Client: A leucine in one of the target's helices lies against a leucine, a phenylalanine and an arginine of my 64-residue minibinder. The target is 26S proteasome non-ATPase regulatory subunit 9.

Target: MSDEEARQSGGSSQAGAVTVSDVQELMRRKEEIEAQIKANYDVLESQKSIGMNEPLVDCEGYPRSDVDLYQVRTARHNIICLQNDHKAVMKQVEEALHQLHARDKEKQARDMAEAHKEAMNRKLDQSESQGPPQAFAKVNSISPGSPASIAGLQVDDEIVEFGSVNTQNFQSLHNIGSVVQHSEGKPLNVTVIRSGEKHQLRLVPTRWAGKGLLGCNIIPLQR

Starting binder: STDEMLIRKVREKRDVESTMEHVRELLRPTDDKSLKRLFRRRMKKLERRLRELEAAIKELTQDF

Co-folded model of the target and the binder:
Amino acid sequence: MSDEEARQSGGSSQAGAVTVSDVQELMRRKEEIEAQIKANYDVLESQKSIGMNEPLVDCEGYPRSDVDLYQVRTARHNIICLQNDHKAVMKQVEEALHQLHARDKEKQARDMAEAHKEAMNRKLDQSESQGPPQAFAKVNSISPGSPASIAGLQVDDEIVEFGSVNTQNFQSLHNIGSVVQHSEGKPLNVTVIRSGEKHQLRLVPTRWAGKGLLGCNIIPLQR
Amino acid sequence: STDEMLIRKVREKRDVESTMEHVRELLRPTDDKSLKRLFRRRMKKLERRLRELEAAIKELTQDF
């Protein structure tokens, strides 16, 4: 295996996704660079604590004899190169953070594909069950003290019936809005799926301290 | 359509939330000051994006 192949295999090769592990590898490289910088400064310390810019000649222009010129020049060179490498790896960490993807994106796509395949198999396999009603909307948020909260609606409830609106006739959130507007003060039967169980709720759209007649935010579900 | 835009925004919000959890995983064990600063800066950008998405979702949904 060539070094080029090993480098490609060690990177974030799958679809360009960056993982937490990829960032952790860059962090280890940063630590290695920092250790090498320290080691080269230790060499300079052993050479009369000479700095990076002190002359290597004496007052007469002759090479200094009080330090090992080869070691000093080598350590100075290494420090400059390693400091540039350190800047580069910090930039790589920053770039990796911008490209960091949910570690579950690929798994999530596979899980969705499996769920779709399983749903198709159930359709092919089952008796004549009339495909149970599927949810058309989901509760996104509920305001405390609202008619929706009092009626027992909860965040993430999946709506399968909302007054006269059902999966068969739902086209948009305007359907729900129309029902709410025409039902002020009147009970609405709302059926939701919560944790896999059906719950039937009785909502009464009512003016209250907040906005709207129910105090909830609803989003449509993708079909 | 509006429903398609909304669904995309909800997916993006979940992606941002998951990414924030990954950055927390990196931040939690880190003692290095420069890396902590970098991870916290990234977290602040993700928090801002999350608030933008929540606002956009609110504009695309209906309060009832």

Consultant: That is target L97. The binder has two helices and a C-terminal tail, and each variant is compared with the best design so far, the template. All structures and outcomes here are computational predictions, not assay results.

Client: Explain what D63V does to binding.

Consultant: It leaves predicted binding about unchanged, so the template stays. This tail position trades a hydrogen bond to target N217 for packing against target K211, and the two may roughly cancel.

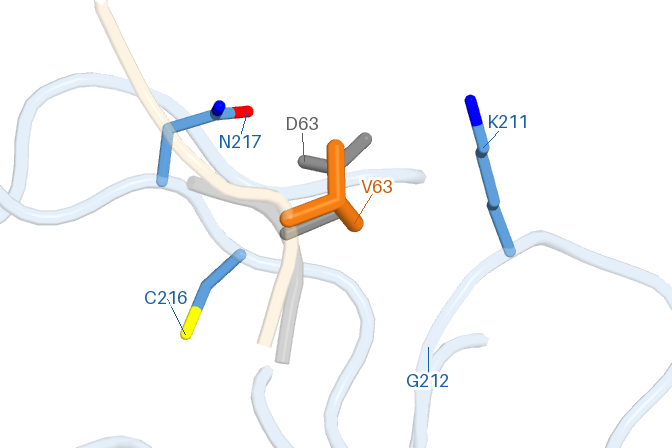
D63V near target K211, G212, C216 and N217, with the old side chain gray, the new one orange and target residues blue. Only one of the repeated predictions is pictured each time, with dashes for its possible hydrogen bonds; the text follows the consensus of the predictions, so the two can differ.

Client: What does I7R+L35N do to affinity?

Consultant: It sharply reduces predicted affinity, and no reliable pose emerges. In the template, first-helix I7 touches target Q222, while second-helix L35 rests on target M27, K30 and M90. Polar asparagine probably suits those methionines poorly, but either swap could be responsible.

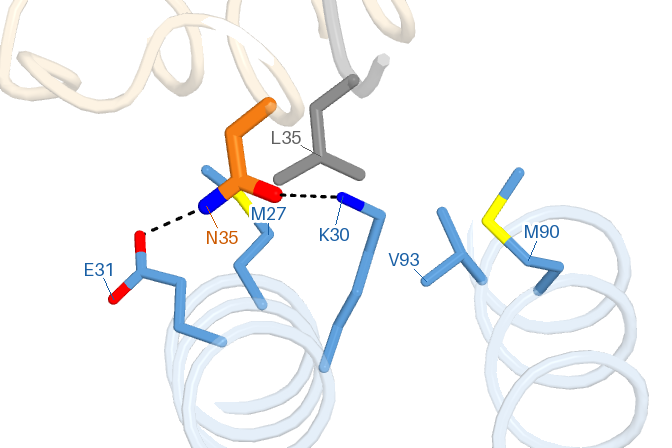
L35N near target M27, K30, E31, M90 and V93.

Client: Does R42T show enhanced affinity over the template?

Consultant: No, predicted affinity is diminished. From the second helix, arginine lies against target L97, which threonine only grazes. Arginine's long hydrocarbon stem likely supplies the reach.

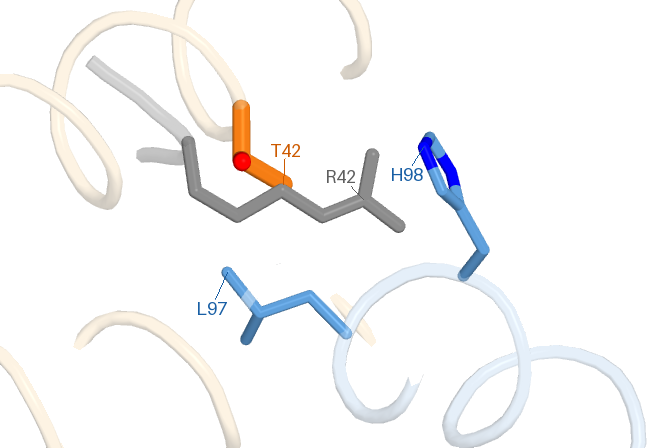
R42T near target L97 and H98.

Client: How does I57L+Q62M affect binding?

Consultant: Modelled binding is about the same, so neither swap is kept. Second-helix position 57 loses its faint touch on target I219. In the tail, where glutamine only brushes the surface, methionine packs against target L173 and H174, with backbone hydrogen bonds to N217 and I218. The added contacts bring no evident benefit.

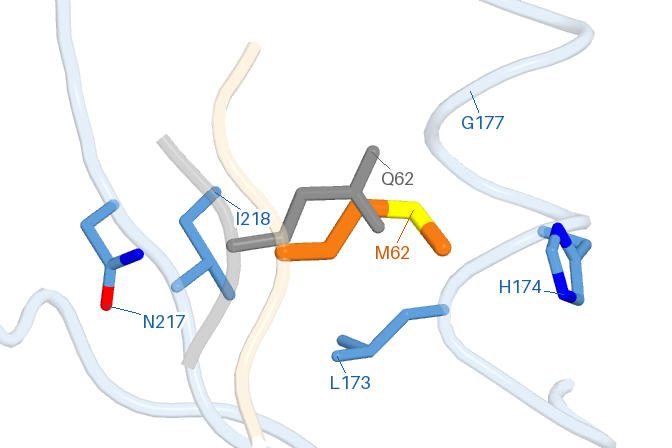
Q62M near target L173, H174, G177, N217 and I218.

Client: A basic question: what does L38W do to affinity?

Consultant: It greatly reduces expected affinity, leaving the binder's placement uncertain. The template's second-helix leucine fits against target V93, E94 and L97. Tryptophan is hydrophobic too, so its bulk is the likely problem.

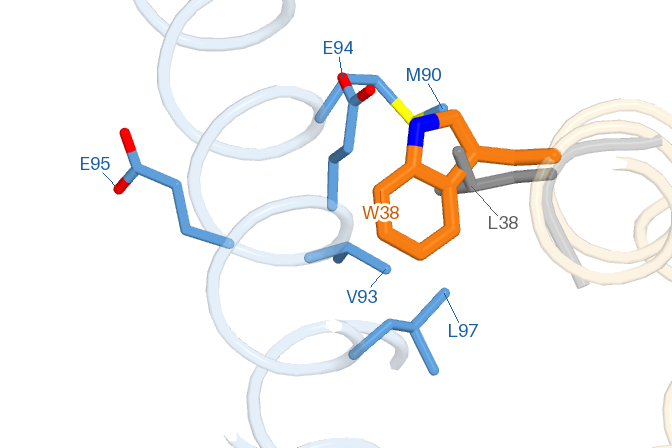
L38W laid onto the template's pose, near target M90, V93, E94, E95 and L97.

Client: Is affinity enhanced in the H22A+D32Y variant?

Consultant: No, it is predicted to be much diminished, with no dependable pose. First-helix H22 ordinarily contacts target V20 and L100, and D32, in the connecting loop, forms a salt bridge with target K30. Alanine removes the ring and tyrosine the charge, but their effects cannot be separated here.

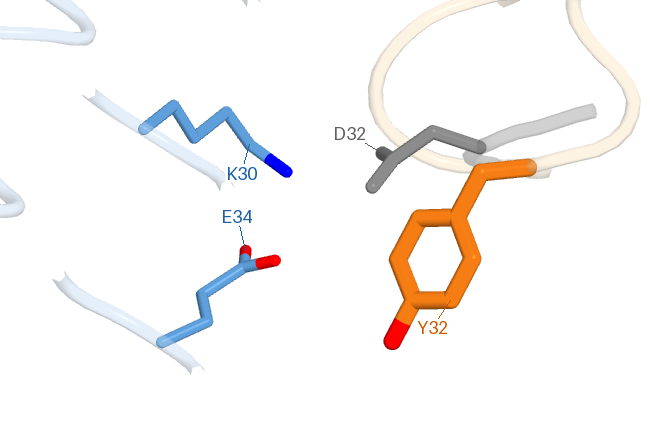
D32Y laid onto the template's pose, near target K30 and E34.

Client: Explain what D15A+Q62P does to binding.

Consultant: It enhances predicted binding and becomes the template. In the first helix, A15 retains aspartate's contact with target K105 and adds D104, while binder R11 and R14 now reach target Q108. In the tail, proline settles against target L173, replacing glutamine's glancing contacts. Removing a negative charge near target D104 may help, as may stiffening the tail, but neither swap is isolated.

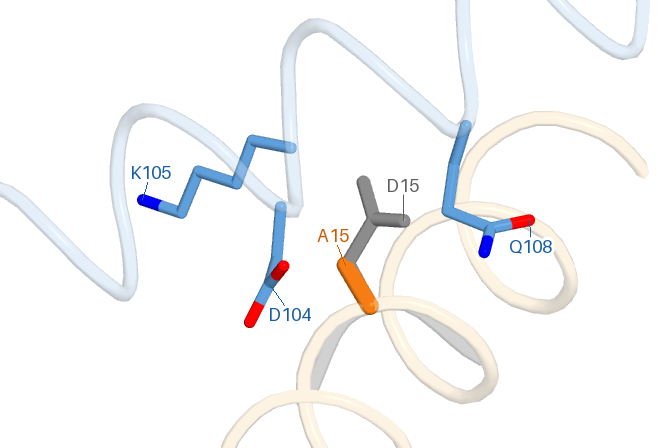
D15A near target D104, K105 and Q108.

Client: What does V16S do to affinity?

Consultant: It leaves computed affinity essentially alone, so valine stays. This first-helix position switches from packing against target H101 to hydrogen bonding with it, while binder T19 loses its own bond to that histidine. It looks like an even exchange.

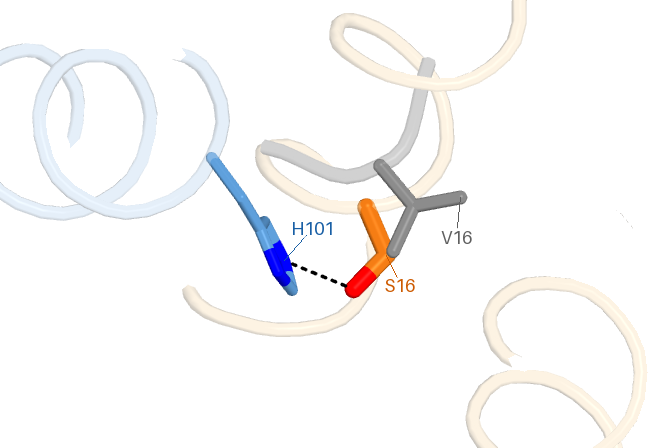
V16S near target H101.

Client: Does L26Y show enhanced affinity over the template?

Consultant: No, predicted affinity falls steeply, and the binder has no convincing placement. The first-helix leucine nestles against target V20 and V23, where there may be no room for a large ring bearing a hydroxyl.

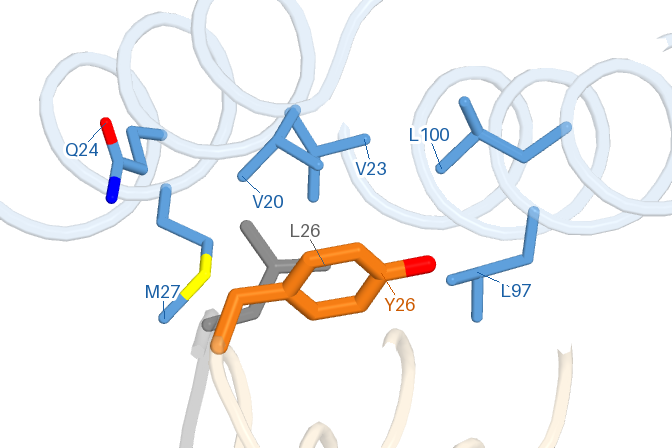
L26Y near target V20, V23, Q24, M27, L97 and L100.

Client: Tell me what T61Q does to binding.

Consultant: Predicted binding hardly changes, and threonine remains. Either residue at this tail position touches target N217 and hydrogen bonds to it, so glutamine appears to do the same job.

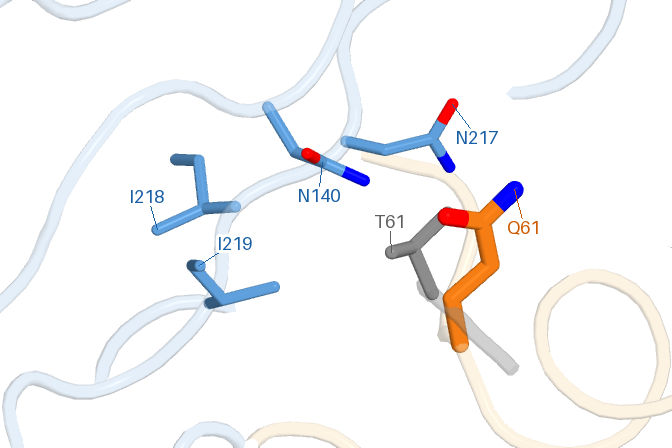
T61Q near target N140, N217, I218 and I219.

Client: And what does K58E do to affinity?

Consultant: It leaves expected affinity about level and is not carried forward. The second-helix lysine only skims target N217, and glutamate makes no lasting contact. The position is probably too peripheral for charge reversal to matter.

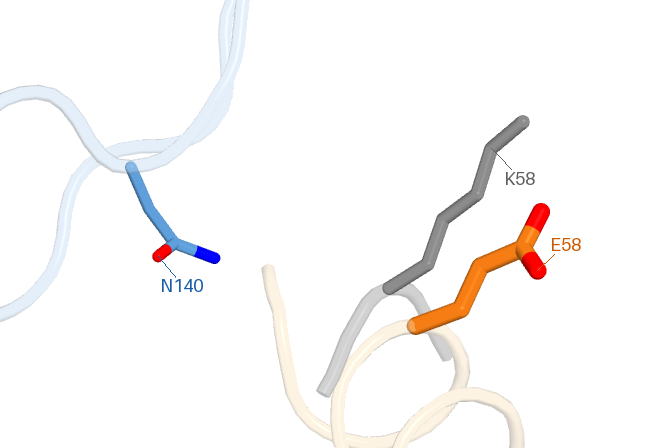
K58E near target N140.

Client: Does S18T+L26H improve on the template's affinity?

Consultant: No, modelled affinity is diminished. First-helix position 18 contacts target D104 either way. H26 keeps target V20 and makes a backbone hydrogen bond with Q24, but loses V23. Binder F39 also slips off target V23, and binder L38 off target L97. The more polar histidine plausibly loosens this hydrophobic cluster, though S18T may contribute.

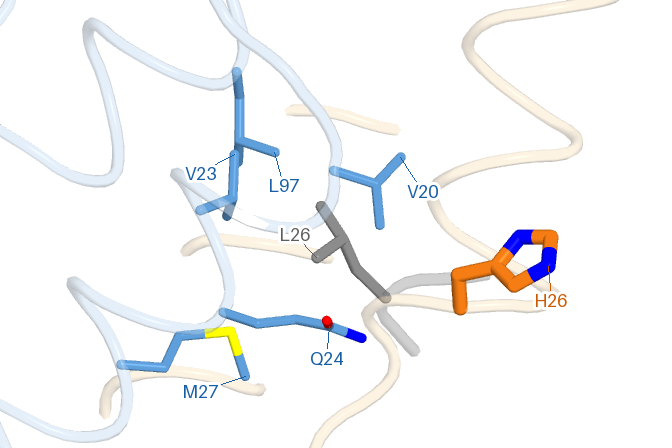
L26H near target V20, V23, Q24, M27 and L97.

Client: Explain the effect of T19L+D32E on binding.

Consultant: It severely impairs predicted binding, and no trustworthy pose remains. In the template, first-helix T19 hydrogen bonds to target H101 and D104, which a leucine side chain cannot do. Glutamate keeps the loop's charge, but its extra length could shift it relative to target K30 and the like-charged E34. Either swap, or both, may account for the drop.

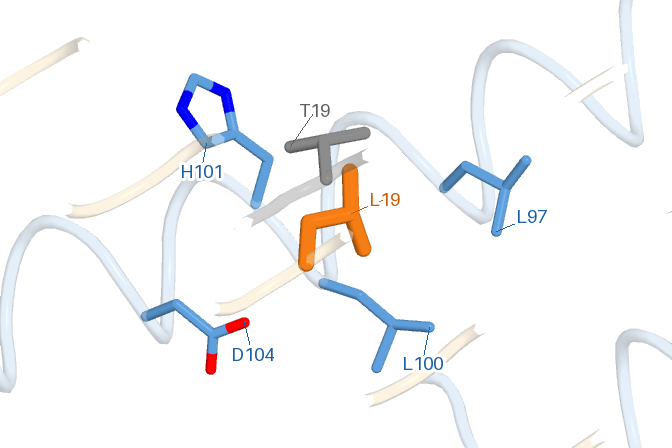
T19L near target L97, L100, H101 and D104.

Client: What does L6I do to affinity for the target?

Consultant: It raises predicted affinity, and this variant becomes the template. Both isomers sit in the first helix against target I219 and P220, so the direct contacts do not explain the gain. Elsewhere, binder D3 picks up target P220 and binder F39 picks up target V93, while binder T61 loses its packing against target N217. That suggests a subtle reseating.

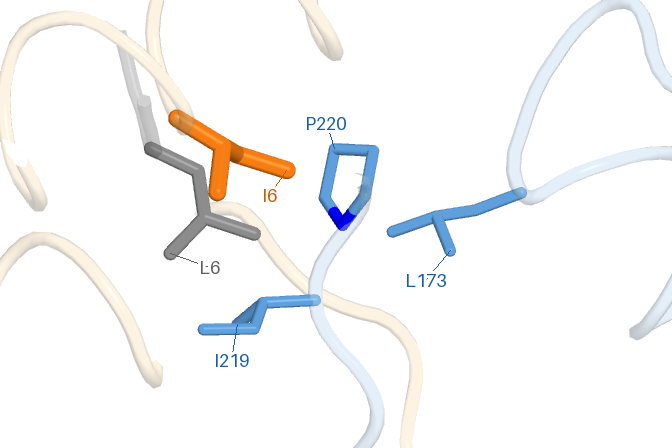
L6I near target L173, I219 and P220.

Client: Does L35E+P62S show enhanced affinity over the template?

Consultant: No, computed affinity is greatly diminished. E35 still touches target M27 and gains a salt bridge to K30, but it loses M90 and sits near the target's like-charged E31. Binder L38 and F39 lose some packing too. S62 gives up target L173 and only brushes C216 and N217. A salt bridge may not repay putting charge in a hydrophobic patch, although losing proline could also matter.

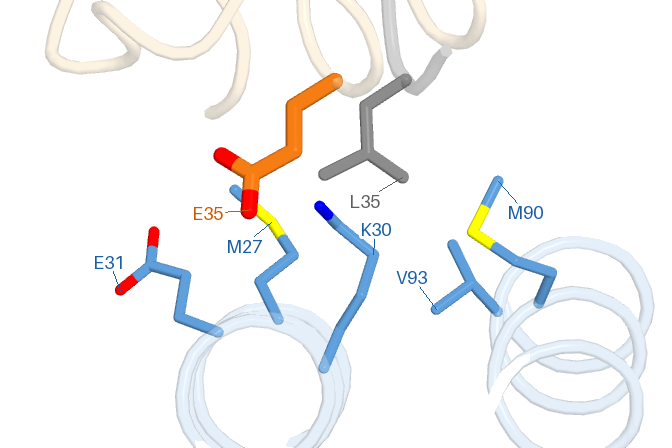
L35E near target M27, K30, E31, M90 and V93.

Client: Which design ranks highest overall?

Consultant: The one carrying L6I+D15A+Q62P. Its predicted binding is far better than the starting binder's, and its interface is modelled with confidence.

Final binder: STDEMIIRKVREKRAVESTMEHVRELLRPTDDKSLKRLFRRRMKKLERRLRELEAAIKELTPDF

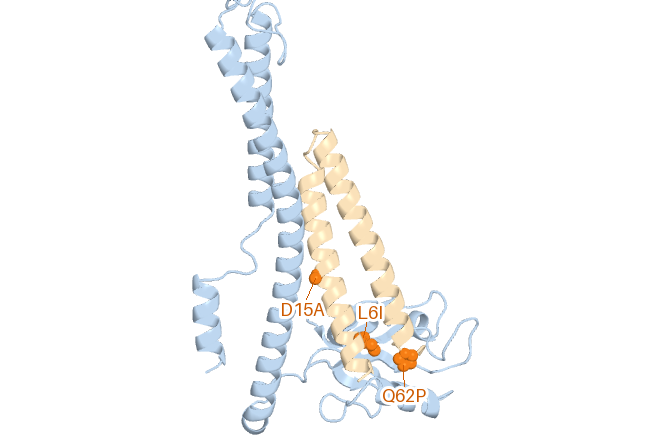
The final complex, with the target pale blue, the binder pale orange and side chains that differ from the start as orange spheres.

Client: So what does this target want from a binder?

Consultant: The predictions favor a close hydrophobic fit on the target's helices, with binder L26, L35, L38 and F39 covering target V20, V23, M27, M90, V93 and L97. A long side chain at binder position 42 reaches L97 as well. Around that core, they favor keeping binder T19 and H22 for hydrogen bonds to target D104, and binder D32 opposite target K30, though that evidence comes from paired swaps.

At the other end, they favor isoleucine at binder position 6 against target I219 and P220, plus alanine at 15 and proline at 62 taken together. Binder F64 makes backbone hydrogen bonds with target L214, G215 and C216, but no variant tests it. Binder positions 16, 57, 58, 61 and 63 tolerate the swaps tried. The predictions argue against large aromatics at 26 or 38, a short side chain at 42 and, less certainly, polar residues at 26 or 35.